Design review of a minibinder against a rosid Copia-like domain protein

The binder covered a largely helical surface of its target, a retrotransposon Copia-like N-terminal domain-containing protein from rosids. The surface combined a stretch of hydrophobic side chains with several aspartates. All structures and binding outcomes here came from computation, not experiment.

Target sequence, possibly one domain of the protein: MEHTNSSTGVVVPSHSGFMSIKLDRTKYPLWLAQIVPILKSKSLMGFVNGTNQCPPEFKQDKDGKETTEVDPSYITWHQQDQMILGWINNSLSPPVLSTVARFTSAHATWSSLEKRYASHSKNRIQQLKNDLCNTRGDGLSVSDFVDKINHIADNLALAGKPIDDDELVTVIMNNIGSAYEITISSA

Starting binder, 66 residues: SLRASLQAPAKERKEFREANADSGDEEAFEANKSQFYDNLKVAMREHFKRMLIAAGLDSLIPALNN

The binder's first helix lay against the target between Asp165 and Met173. Its second ran from the target's Asp154 and Leu168, past Val146 and Val142, to Tyr180 and Ile184. Each design was made from the best one so far, called the parent, and compared with it.

Design 1. With L2V, A10V, F36N and Y37F together, predicted binding fell sharply. In the parent, Leu2 had touched the target's Met173, Ala10 its Asp165, Phe36 its Asp165 and Leu168, and Tyr37 its Val146, Asn150 and Leu168. The variant could not be placed reliably on the target. Losing the ring at position 36 was a plausible cause, but no change was isolated.

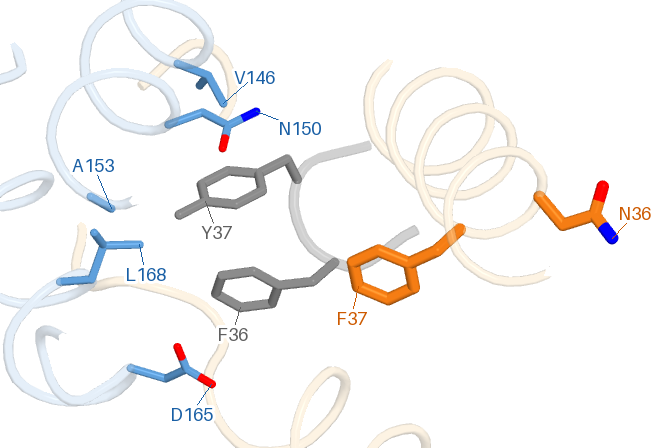
Y37F and F36N overlaid on the parent's pose near target Val146, Asn150, Asp165 and Leu168, with old side chains gray, new ones orange and target residues blue. Only one of the repeated predictions is pictured each time, with dashes for its possible hydrogen bonds; a bond that most other predictions lack is treated as absent in the text.

Design 2. For L40M, the direction of predicted binding was downward. Leu40, in the second helix, had only grazed the target's Leu168 and Ile172, and the methionine variant had no dependable pose. Those light contacts did not explain the decline, though a compact, branched side chain may have fitted better than a long, flexible one.

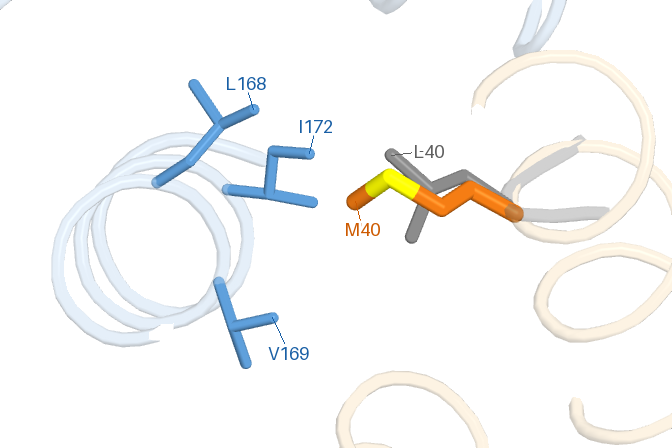
L40M beside target Leu168, Val169 and Ile172.

Design 3. Relative to the parent, L6I, A10S, F36Y and F48Y greatly weakened the modelled association. Leu6 had rested against the target's Val169, Ile172 and Met173, and Phe48 against its Val142, Ile176 and Tyr180. The set reshaped Leu6 and added hydroxyls at the other positions, all at the interface. The resulting pose was uncertain, and the loss could not be assigned to any one change.

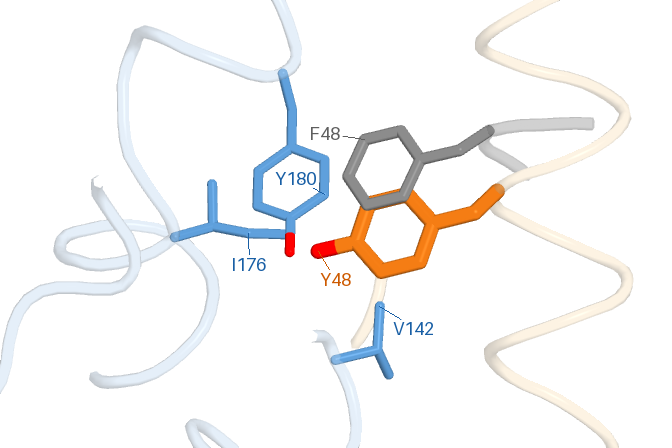
F48Y overlaid on the parent's pose near target Val142, Ile176 and Tyr180.

Design 4. Predicted affinity following R3M, L6P, A10F and Y37M decreased steeply. No trustworthy pose emerged to replace the parent's, in which Arg3 and Leu6 had both met the target's Met173. Proline could have disrupted the first helix, phenylalanine could have crowded the target's Asp165, and position 37 lost its ring. These possibilities were not separated.

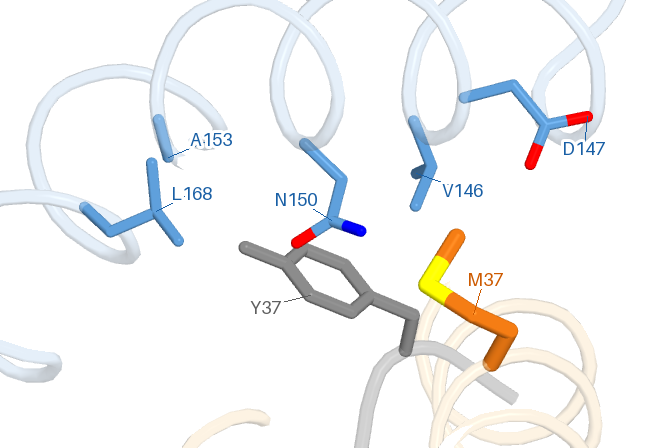
Y37M near target Val146, Asp147, Asn150, Ala153 and Leu168.

Design 5. Evaluated alone, L52Y was predicted to bind far more strongly than the parent. Tyr52, late in the second helix, lay against the target's Ile184 as leucine had, and the binder's terminal Asn66 gained a hydrogen bond between its backbone and that of the target's Ser143. The broader ring may have covered this end of the hydrophobic surface more fully. This design became the parent.

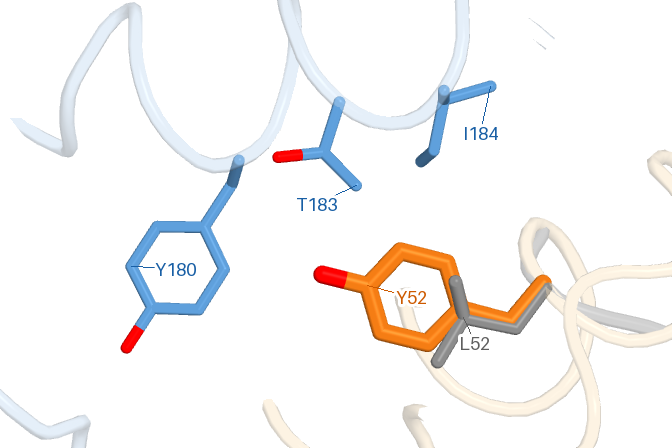
L52Y beside target Tyr180, Thr183 and Ile184.

Design 6. The change F36D brought a large decline in computed binding. The phenyl ring had lain across the target's Asp165 and Leu168, and the variant yielded no reliable pose. Aspartate presumably left Leu168 less covered while bringing a negative charge close to another on the target.

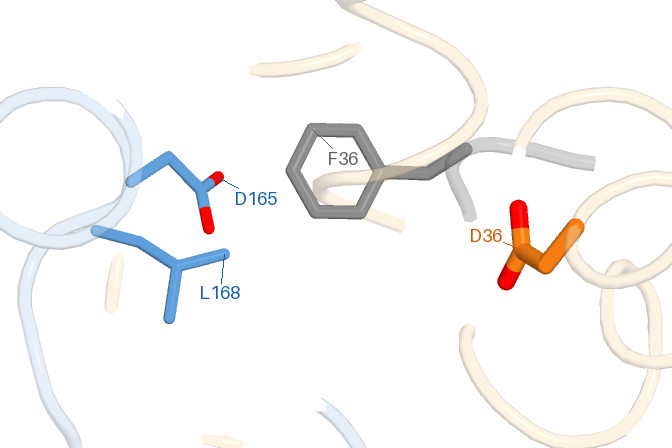
F36D overlaid on the parent's pose near target Asp165 and Leu168.

Design 7. With R13H, predicted binding stayed about the same. Arg13, in the first helix, had formed a salt bridge with the target's Asp165, whereas histidine lay against that residue and hydrogen-bonded to it. The binder's Arg3 gained a hydrogen bond to Thr170, while its Ala10 left Asp165 and its Asn66 lost a bond to Ser143. A polar partner appeared sufficient at position 13, but the parent was retained.

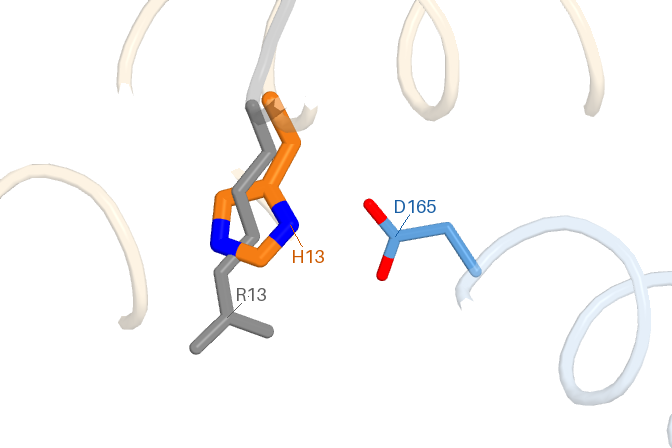
R13H beside target Asp165.

Design 8. For P9L, computed binding moved in neither direction appreciably. Neither residue made sustained contact with the target from this first-helix position, and leucine's greater helix preference brought no evident benefit. The binder's Leu6 lost contact with Met173 and its Asn66 lost its bonds to Ser143, which suggested that those bonds alone did not account for the gain in design 5. Pro9 stayed.

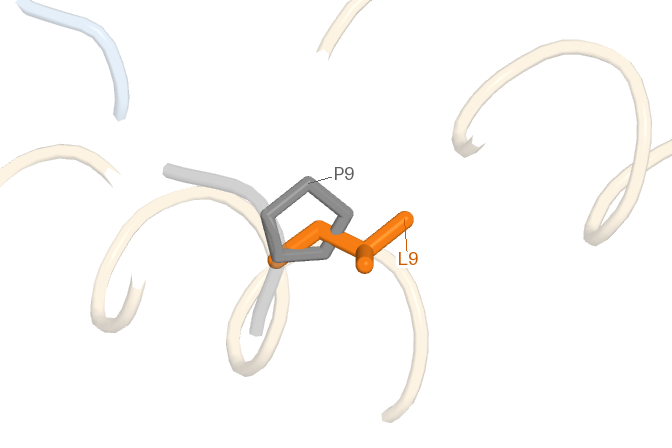
P9L, with no target residue close enough to be drawn.

Design 9. Relative to the parent, K41T weakened the predicted association. Lys41 had stretched from the second helix over the target's Val142, Ser143 and Val146 and formed a salt bridge with Asp147. Threonine reached only Ser143, and the binder's Arg45 and Asn66 each lost a hydrogen bond to that serine. Lysine probably suited the site by offering both a hydrocarbon stem for the valines and a positive tip for the aspartate.

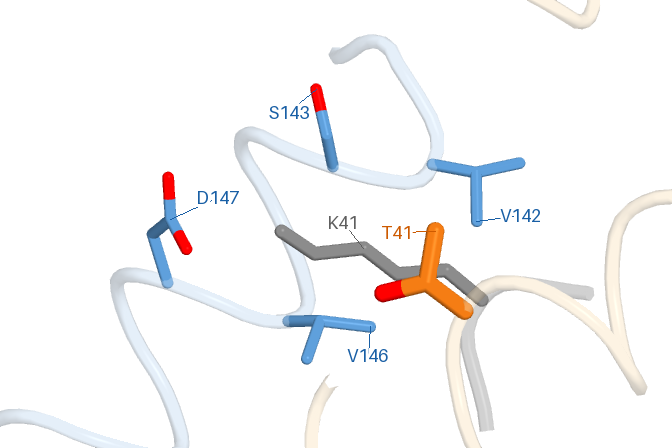
K41T near target Val142, Ser143, Val146 and Asp147.

Design 10. Modelled affinity following R3Y, R17D, Y37N and F48W decreased greatly. The variant's placement was uncertain. Arg17 had paired with the target's Asp165, so aspartate could have turned attraction into repulsion. Position 37 again lost its ring, tyrosine replaced Arg3 beside Met173, and a bulkier tryptophan replaced the Phe48 that had met the target's Ile176, Tyr180 and Ile184. Any of these could have contributed.

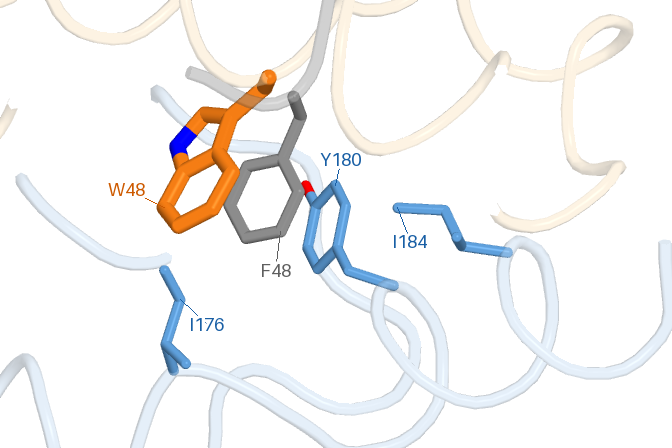
F48W overlaid on the parent's pose near target Ile176, Tyr180 and Ile184.

Design 11. Evaluated next, Q7I was predicted to bind more weakly than the parent. Gln7, in the first helix, had brushed the target's Val169, while isoleucine made no lasting contact, and the backbone bond from the binder's Asn66 to Ser143 disappeared. The contacts explained little. Isoleucine may have been a poorer fit than a polar residue at this peripheral helical position.

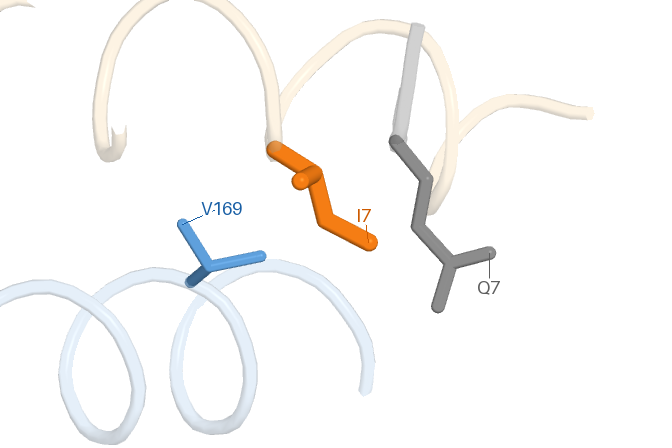
Q7I near target Val169.

Design 12. The changes Q7E, R17K, F48Y and L57K together improved predicted binding. Glu7 still skimmed the target's Val169, and Lys17 preserved the salt bridge with Asp165. Tyr48 kept contact with Ile176 and Tyr180 but not Ile184. In the binder's loop, Leu57 had rested on the target's Thr183 and Ala187, whereas Lys57 only grazed Ile184. The binder's Tyr52 gained a hydrogen bond to the backbone of Tyr180, which may have helped, though no single change could be credited. All four were carried into the new parent.

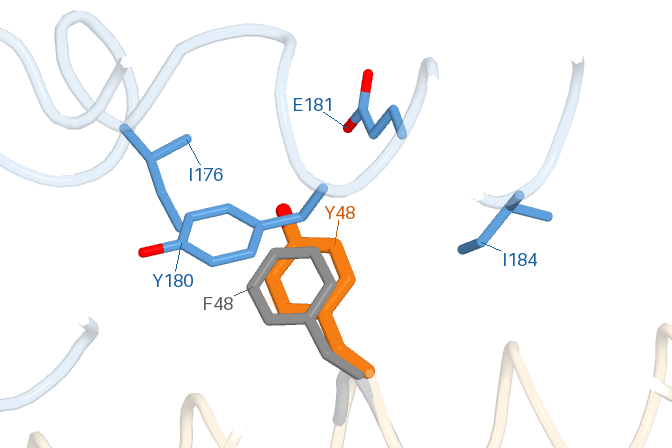
F48Y near target Ile176, Tyr180, Glu181 and Ile184.

Design 13. When the new parent took on L40M, the result was a loss of predicted binding. Leucine had lightly touched the target's Val146, Leu168 and Ile172, and methionine settled against Ile172. The binder's Arg13, Met44 and Tyr48 gained contacts, but its Leu6 lost Ile172, Lys41 lost Val142 and Met44 lost Phe145. Methionine had now fared worse in two backgrounds, possibly because it disturbed its neighbours' fit.

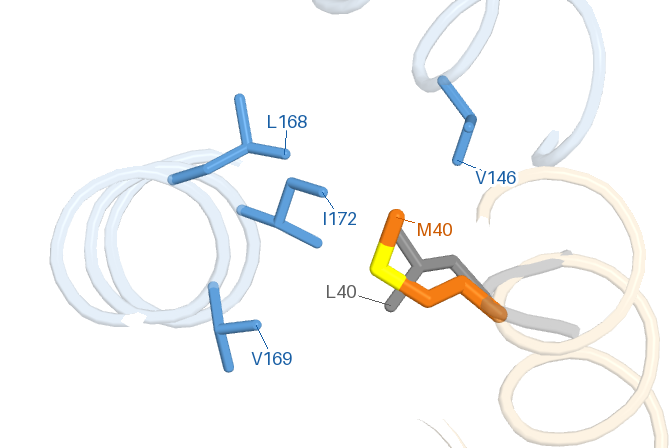
L40M among target Val146, Leu168, Val169 and Ile172.

Design 14. For M44I, the computed trend in binding was essentially flat. Met44 had reached from the second helix to the target's Val142, Phe145, Val146 and Ile176, and the shorter isoleucine kept only Val142. The binder's Leu6 lost Met173 and Tyr48 lost Ile176, while Arg13 lay closer against Asp165. The contacts did not explain why so little changed, but the site evidently tolerated another aliphatic residue. Met44 was retained.

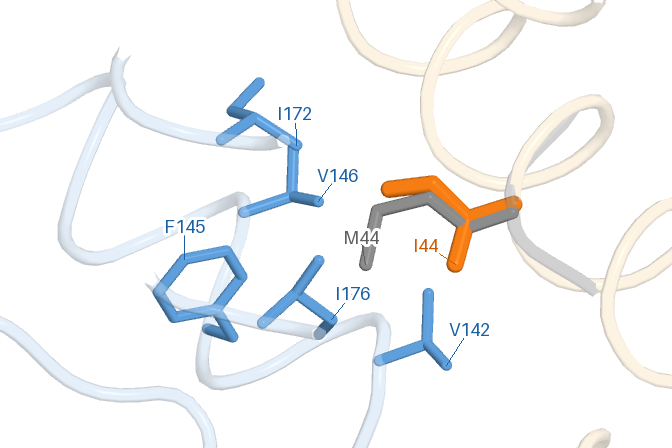
M44I near target Val142, Phe145, Val146, Ile172 and Ile176.

Design 15. Relative to the parent, F36R severely weakened the modelled association. Phe36 had still covered the target's Asp165 and Leu168, and the variant had no credible pose. Arginine might have paired with Asp165, yet it fared poorly, as aspartate had. With both charges disfavored, the likelier requirement was a nonpolar surface against Leu168.

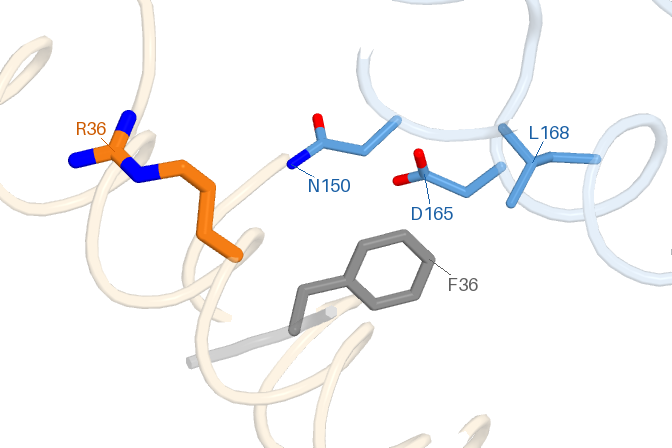
F36R overlaid on the parent's pose near target Asn150, Asp165 and Leu168.

Design 16. Predicted affinity following Y37F, L40F, M44Y and K57V decreased sharply. The complex could not be modelled with confidence. Rings at positions 40 and 44, a helical turn apart, may have overfilled the space by the target's Val146, Ile172 and Ile176. However, Tyr37 also lost its hydroxyl and the loop lost the charge of Lys57, so the cause remained open.

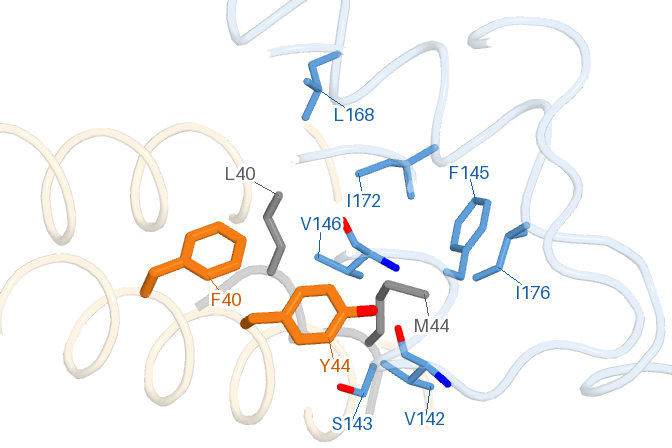
M44Y and L40F overlaid on the parent's pose near target Val142, Phe145, Val146, Leu168, Ile172 and Ile176.

Design 17. Evaluated alone, the reversion Y48F was predicted to bind about as strongly as the parent. Either ring lay against the target's Ile176 and Tyr180. The hydroxyl therefore seemed dispensable, and the gain in design 12 probably owed more to the other changes. Tyr48 stayed.

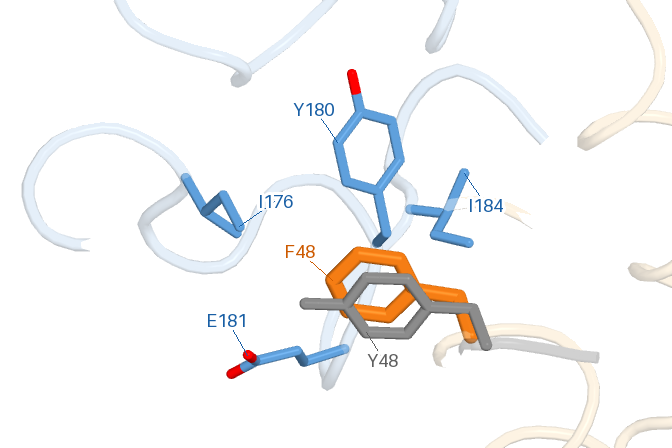
Y48F near target Ile176, Tyr180, Glu181 and Ile184.

The best binder overall was design 12, carrying Q7E, R17K, F48Y, L52Y and L57K. It had a confidently modelled interface and far better predicted binding than the start.

Final sequence: SLRASLEAPAKERKEFKEANADSGDEEAFEANKSQFYDNLKVAMREHYKRMYIAAGKDSLIPALNN

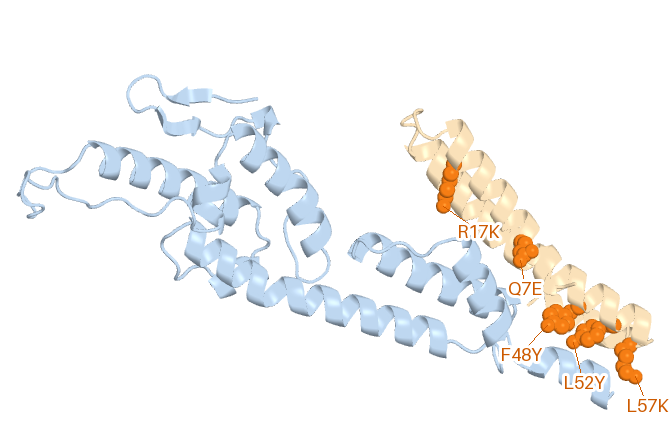
The final complex, with the target pale blue, the binder pale orange and side chains that differ from the start as orange spheres.

Against this target, the predictions favored a second helix with closely fitted hydrophobic side chains. On the binder, that meant Phe36 over the target's Leu168, leucine at 40, methionine or isoleucine at 44, and either phenylalanine or tyrosine at 48 against Ile176 and Tyr180. Tyrosine at 52 gave the clearest single gain and, in the final design, hydrogen-bonded to the backbone of Tyr180. The binder's Leu6 and Tyr37 also made broad contacts, and every design that altered them fared much worse, although neither was changed alone.

Around the target's aspartates, the predictions favored positive or hydrogen-bonding partners: a long lysine at binder position 41 for Asp147, arginine or histidine at 13 for Asp165, and arginine or lysine at 17 for the same residue. The binder's Lys33 paired with Asp154 but was never varied. The predictions argued against either charge at 36, methionine at 40, threonine at 41 and isoleucine at 7. Less firmly, they discouraged proline at 6, an acid at 17 and rings at 40 and 44, which were tried only alongside other changes.